Fitting a nanobody to the acidic face of a response regulator

A protein surface rich in carboxylates is comfortable in water, and a binder that covers it has to replace the hydrogen bonds it takes away. This site, on a response regulatory domain-containing protein from Actinomycetota, mixes such acidic groups with nonpolar side chains across helices, loops and strands. The problem is deciding where to offer charge, where a hydrogen bond and where plain carbon.

The target sequence: MLPGHHFVTTDSADWPDLVIADISRVDPMDVADSYPEIPILGFGGHTDTAGLRRAHEAGFDQVLVKNALQERAAQVVDELIA

The starting nanobody: QVQLVESGGGLVQPGGSLRLSCAASGFTISTSNMGWYRQAPGKQRELVARFNVGGSITYADSVKGRFTISGDNAKNTVYLQMNSLKPEDTAVYYCNAKLIPPDITEPLKHYWGQGTQVTVSS

The two are predicted to dock like this:
Amino acid sequence: MLPGHHFVTTDSADWPDLVIADISRVDPMDVADSYPEIPILGFGGHTDTAGLRRAHEAGFDQVLVKNALQERAAQVVDELIA
Amino acid sequence: QVQLVESGGGLVQPGGSLRLSCAASGFTISTSNMGWYRQAPGKQRELVARFNVGGSITYADSVKGRFTISGDNAKNTVYLQMNSLKPEDTAVYYCNAKLIPPDITEPLKHYWGQGTQVTVSS
Repeated sequence: MLPGHHFVTTDSADWPDLVIADISRVDPMDVADSYPEIPILGFGGHTDTAGLRRAHEAGFDQVLVKNALQERAAQVVDELIA
Repeated sequence: QVQLVESGGGLVQPGGSLRLSCAASGFTISTSNMGWYRQAPGKQRELVARFNVGGSITYADSVKGRFTISGDNAKNTVYLQMNSLKPEDTAVYYCNAKLIPPDITEPLKHYWGQGTQVTVSS
């Protein structure tokens, strides 16, 4: 398992359907470049607005603050995978 | 409608050069991250070169010093100059655009071109 990465896989897939990345632990450009064909959900602290913007601009499909992730993870994951 | 059209691929001998073009329509390349990716048979698609909003450029280690990404805002076109080509560069090359919405709560949109084949062979 790579630090700051979480991979979501459906029961029938051999490859992840989604990457979830902690923006404080990864280089967003490197993550976006490593997974060009699957969606990326980034999360970070509510005080790191610049970090969230940088991750979004690097190619993360969506970014959330950590509190929103805890509350909304299943909804956001379903929307991104759909 | 957003469209990316690659051209310039072909068959070339080792050591040769090719220049790929990606003509964009439906958006302005200067407000987007533009990139070239490649996929060889049986392999995953990988970054070749990426031109980010703000002007920074990233190259894969395997192409540094041999490939150059550039853009022409007036023609809304991105280029990949490929020099000193090797058989390992054989792949379908894809243009990619990441359209970044001003509101970070909005999902980012990705677009891919159809691809252009590059074959480096004796």

All structures and outcomes here come from computer prediction, and no binding has been measured. Residues are numbered sequentially along each chain, without an antibody numbering scheme.

At the start, the nanobody's CDR3 lies across the target's helical residues Arg53, His56 and Glu57 and follows the loop beyond them into a strand. In CDR2, the binder's Arg50 pairs with the target's Asp33, while the framework meets the target's Trp15, Pro36 and Glu37. Each variant is made from, and compared with, the best design so far, called the working design.

The first variant, L108R in CDR3, is a predicted loss. The binder's Leu108 rests against the target's His56, Gly59 and Asp61, and its backbone hydrogen-bonds to that of Asp61. With arginine, the model cannot place the nanobody reliably. A positive charge looks attractive beside an aspartate, but the long side chain may not fit so close to the target's main chain.

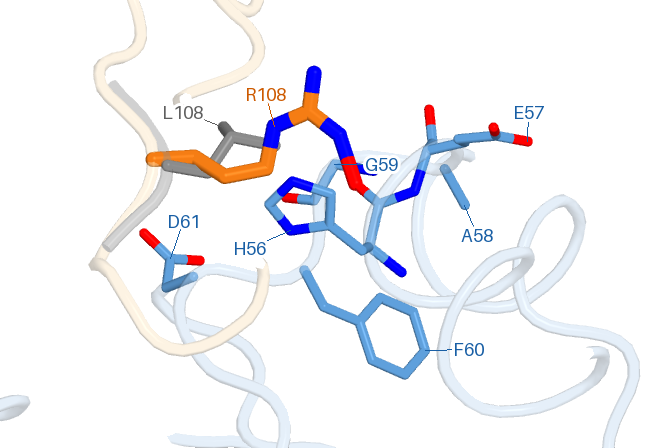
L108R beside target residues His56 to Asp61, with the old side chain gray, the new one orange and the target's residues blue. The close-ups each come from a single predicted structure, whose polar contacts are dashed; the text follows the consensus of the predictions, so the two can differ.

Combining N33R in CDR1 with R50L in CDR2 gives a predicted loss. The binder's Asn33 hydrogen-bonds to the backbone of the target's Glu57, while Arg50 forms its salt bridge and also bonds to the backbone of the target's Ala58. The variant has no dependable pose. Leucine cannot make Arg50's polar contacts, though either substitution could be responsible.

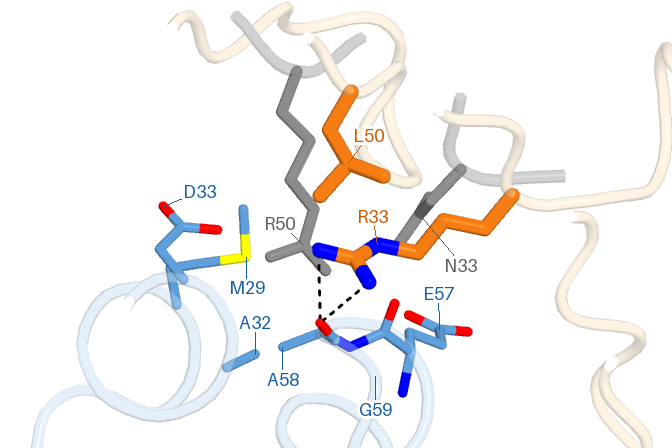
N33R and R50L near the target's Asp33, Glu57 and Ala58.

D103A in CDR3 leaves the prediction essentially unchanged. Aspartate and alanine both only graze the target's His56, so this carboxylate seems to matter little to the interface. The working design keeps Asp103.

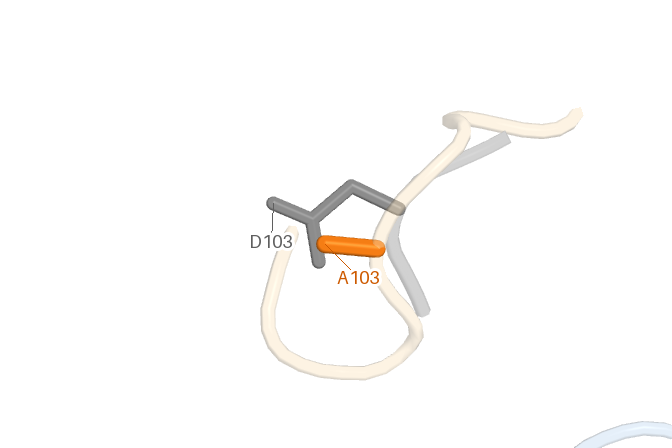
D103A, with no target residue close enough to be drawn.

A predicted loss follows when D103G is paired with L108F, both in CDR3. The binder gives up a marginal residue near the target's His56 and the leucine lying along its loop, and no convincing complex emerges. Since alanine is tolerated at 103, the bulky phenylalanine is a natural suspect, but glycine could also loosen CDR3.

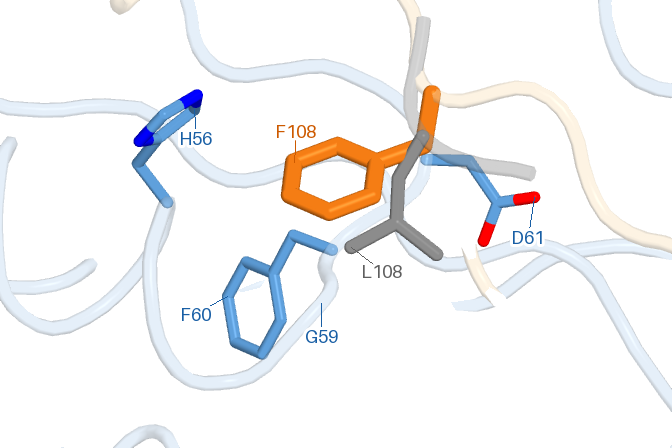
L108F beside the target's His56, Gly59, Phe60 and Asp61.

With I100V in CDR3, the predicted result is about even. The binder's Ile100 lies against the target's Glu57, and the smaller valine touches His56 as well. Elsewhere, the binder's Val53 reaches Glu57 and Leu108 adds contacts with the target's His56 and Phe60, while the binder's His110 stops packing against Asp61. These adjustments bring no net benefit, and Ile100 stays.

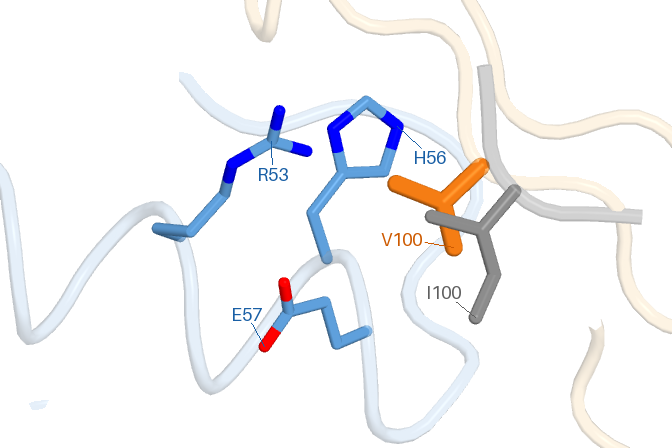
I100V near the target's Arg53, His56 and Glu57.

N52T in CDR2 and I104W in CDR3 together bring a predicted gain. The binder's Thr52 sits against the target's Met29, as the asparagine did. At 104, isoleucine touches the target's Arg53 and Val63, whereas tryptophan also spreads over Thr49, Leu52 and His56. The binder's Leu108 picks up the target's Phe60 too. The broad indole ring plausibly covers more of the nonpolar surface between helix and strand, although this variant cannot divide the credit. Both substitutions enter the working design.

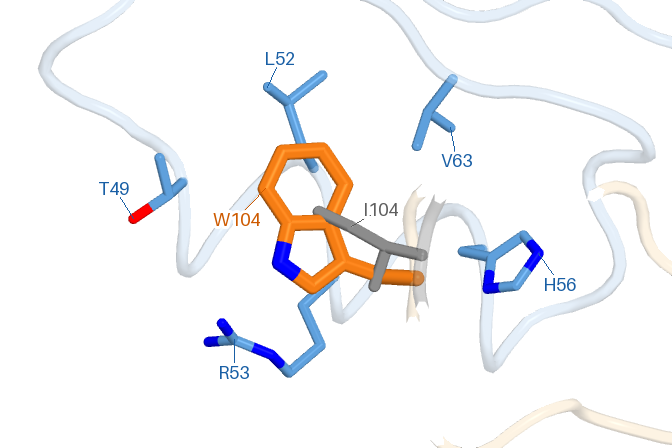
I104W among the target's Thr49, Leu52, Arg53, His56 and Val63.

For N33F in CDR1, the predicted loss is large. Phenylalanine cannot supply the hydrogen bond that the binder's Asn33 makes to the backbone of the target's Glu57, and the model finds no trustworthy arrangement. A ring here may both crowd the helix and leave a backbone group without a partner.

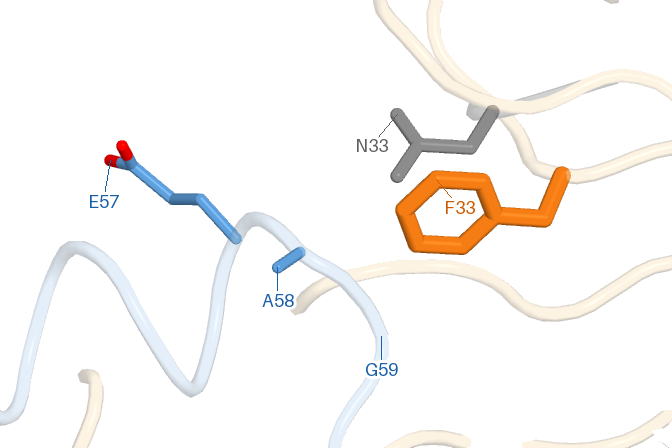
N33F beside the target's Glu57, Ala58 and Gly59.

W104T produces a predicted loss. Of the target patch that the tryptophan covers, threonine reaches only Arg53, and the nanobody shifts. The binder's Asn33 moves its hydrogen bond from the backbone of Glu57 to that of His56, while its Arg50 and Thr52 find the backbones of the target's Ala32 and Glu57. In the framework, Tyr37 and Arg45 lose their packing against the target's Pro36 and Glu37. This single substitution suggests that Trp104 helps hold the whole nanobody in position.

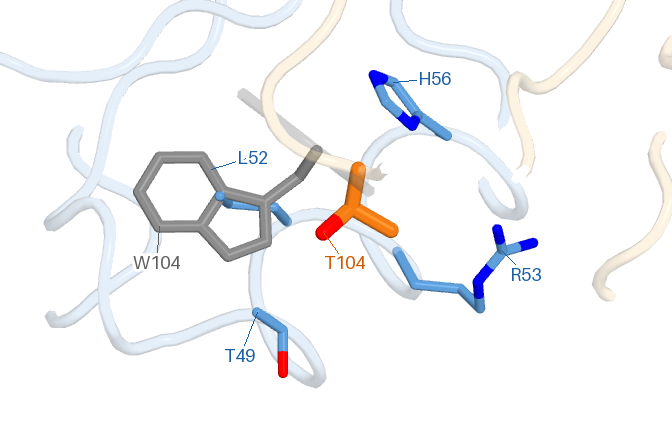
W104T near the target's Thr49, Leu52, Arg53 and His56, with the old binder laid onto the new pose.

Making W104F and H110Y together in CDR3 leads to a large predicted loss. Phenylalanine offers a smaller ring to the patch around the target's Leu52, and tyrosine replaces a histidine that packs against and hydrogen-bonds to the target's Asp61. The pose becomes uncertain. Keeping both positions aromatic is not enough, though which change does the harm is unresolved.

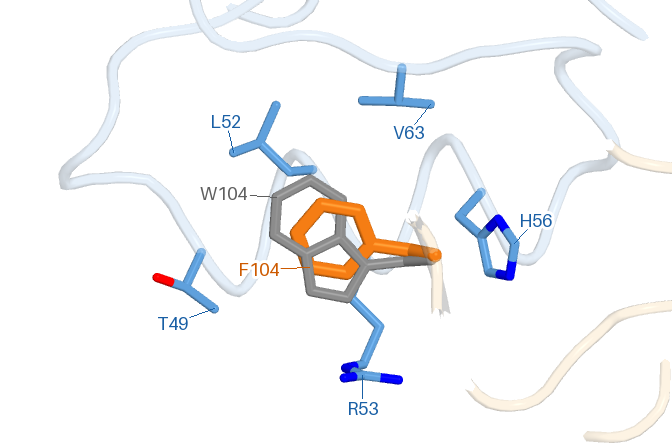
W104F among the target's Thr49, Leu52, Arg53, His56 and Val63.

T58R in CDR2 yields a predicted gain. The binder's Thr58 hardly reaches the target's Asp33, but arginine lies against it and forms salt bridges with both Asp30 and Asp33. These acids sit about a turn apart on a helix, a spacing that seems to suit a long side chain ending in a broad, positive guanidinium group. Arg58 joins the working design.

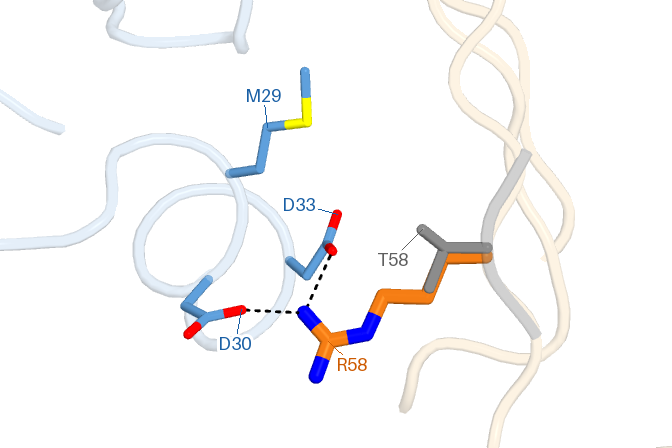
T58R near the target's Met29, Asp30 and Asp33.

The CDR2 pair R50Q and S56G comes out as a predicted loss. The binder's Arg50 bridges to the target's Asp33, whereas neutral glutamine bonds to the backbone of Gly59, with the nanobody in a different pose. The binder's Ser56 only brushes the target's Met29, and glycine makes no consistent contact. The missing salt bridge is the likelier cause, although the two are not tested separately.

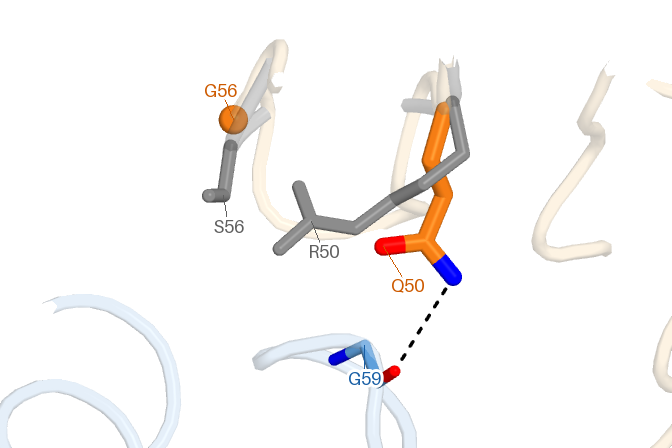
R50Q and S56G with the target's Gly59, the old binder laid onto the new pose.

On its own, R50Y is a predicted loss. The salt bridge to the target's Asp33 gives way to a faint touch on Ala58, and the framework's Trp112 leaves the target's Pro36. Even with the binder's Arg58 available to serve the same aspartate, Arg50 appears to have a job of its own.

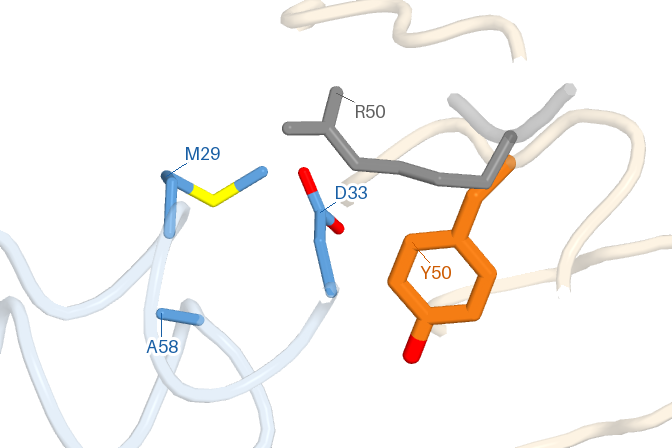
R50Y near the target's Met29, Asp33 and Ala58.

When R58D in CDR2 accompanies W104P in CDR3, the result is a large predicted loss. Aspartate puts a negative charge where arginine paired with the target's Asp30 and Asp33. Proline removes the ring that covered the patch around Leu52 and His56, and restricts the binder's backbone. No reliable pose remains, and either charge repulsion or lost packing could explain it.

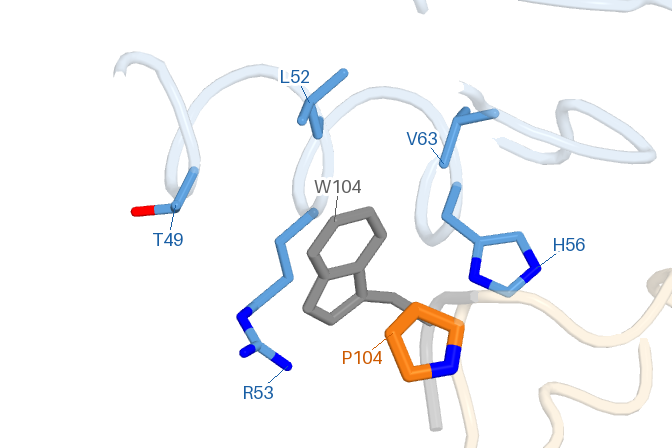
W104P among the target's Thr49, Leu52, Arg53, His56 and Val63.

L108N in CDR3 registers a predicted gain. In the working design, leucine lies against the target's Gly59, Phe60 and Asp61. Asparagine keeps the Phe60 packing and the main-chain bond to Asp61, and adds hydrogen bonds to the backbones of His56 and Phe60 and to the His56 side chain. Nearby, the binder's Pro101 backbone bonds to His56, and its His110 trades Asp61 for the backbone of Gly59. An amide is close to leucine in size but can donate and accept hydrogen bonds, so it probably satisfies polar groups that leucine only covers. Asn108 is carried forward.

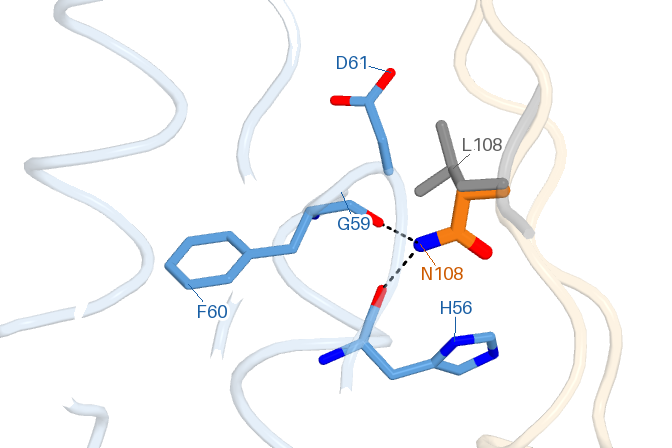
L108N beside the target's His56, Gly59, Phe60 and Asp61.

A large predicted loss comes from R58Y in CDR2 with N108R in CDR3. Tyrosine cannot form salt bridges to the target's Asp30 and Asp33, and arginine replaces the compact amide bonded to His56 and Phe60. The model does not settle on a complex. Arginine at 108 has already fared poorly alone, but the share due to each substitution here is unknown.

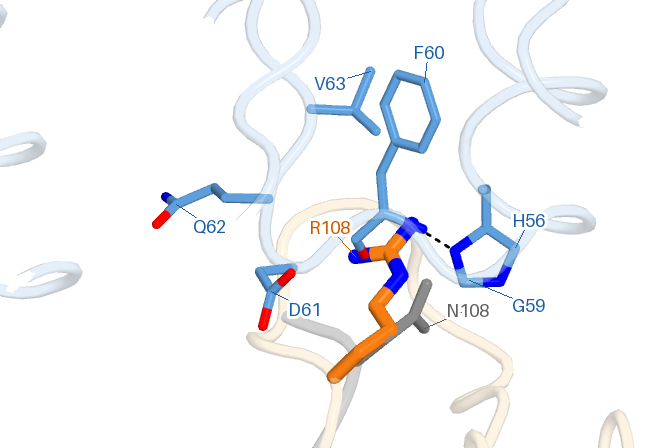
N108R near the target's His56 and residues Gly59 to Val63.

R50K in CDR2 gives a predicted loss. Lysine retains the salt bridge to the target's Asp33, and the binder's Val53, Arg58 and Lys98 add contacts with the target's Glu57, Met29 and Gly59, respectively. In CDR3, however, the backbones of Pro101 and Trp104 lose their hydrogen bonds to the target's His56, and that of Thr105 loses its bond to Gln62. The local contacts do not explain this; perhaps arginine's reach and flat shape set the nanobody at a better angle.

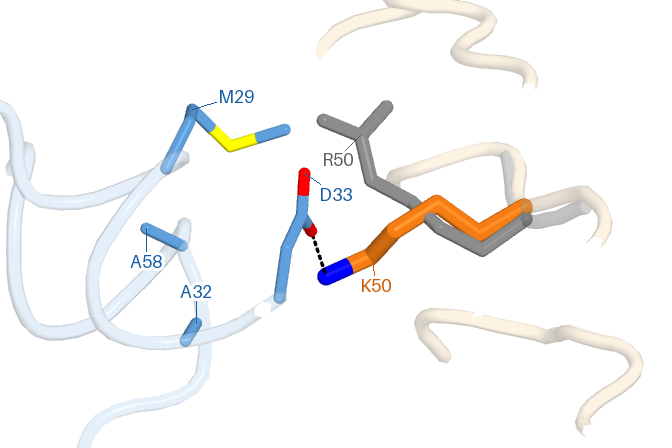
R50K near the target's Met29, Ala32, Asp33 and Ala58.

Pairing W104Q with N108L in CDR3 results in a large predicted loss. Glutamine still touches the target's Arg53 and His56, but lacks the tryptophan's contacts with Leu52 and Val63 and its backbone bond to His56. Leucine restores the earlier packing along the target's loop and keeps the main-chain bond to Asp61, at the cost of asparagine's other hydrogen bonds. The binder's Thr105 and His110 also lose their bonds to Gln62 and Gly59, while its Arg50 and Ile100 add packing on Asp33 and His56. Leucine is already the less favored choice at 108, and the smaller footprint at 104 probably adds to the cost.

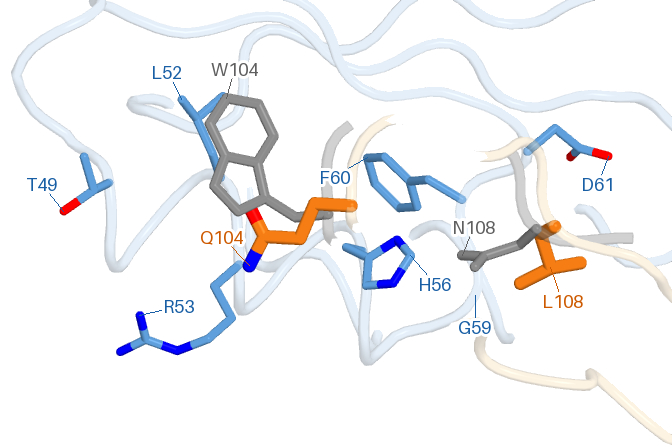
W104Q and N108L near the target's Leu52, Arg53, His56, Phe60 and Asp61.

The best design overall carries N52T, T58R, I104W and L108N. It represents a large predicted gain over the start, with moderate confidence in the modelled interface.

Its sequence: QVQLVESGGGLVQPGGSLRLSCAASGFTISTSNMGWYRQAPGKQRELVARFTVGGSIRYADSVKGRFTISGDNAKNTVYLQMNSLKPEDTAVYYCNAKLIPPDWTEPNKHYWGQGTQVTVSS

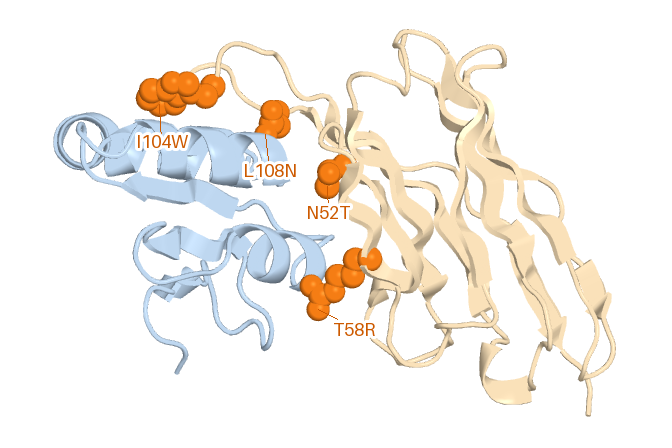
The final complex, with the target pale blue, the binder pale orange and the side chains that differ from the start as orange spheres.

The predictions favor a binder that treats each part of this site differently. The target's Asp30 and Asp33 are best met by arginines at binder positions 50 and 58, and even lysine falls short at 50. The patch formed by the target's Leu52, Arg53, His56 and Val63 favors the broad ring of tryptophan at 104. Exposed target backbone suits small amides, with the binder's Asn108 at His56 and Phe60 and its Asn33 at Glu57. Framework contacts with the target's Trp15, Pro36 and Glu37 persist in the final model, though no substitution tests them directly.

Binder positions 100 and 103 tolerate the modest trimming tried there. The predictions argue against long or bulky side chains at 33 and 108, a small residue at 104, and giving up either arginine. Positive charge is favored where it can reach the helix aspartates, while along the target's loop a compact hydrogen-bonding side chain is the better predicted choice.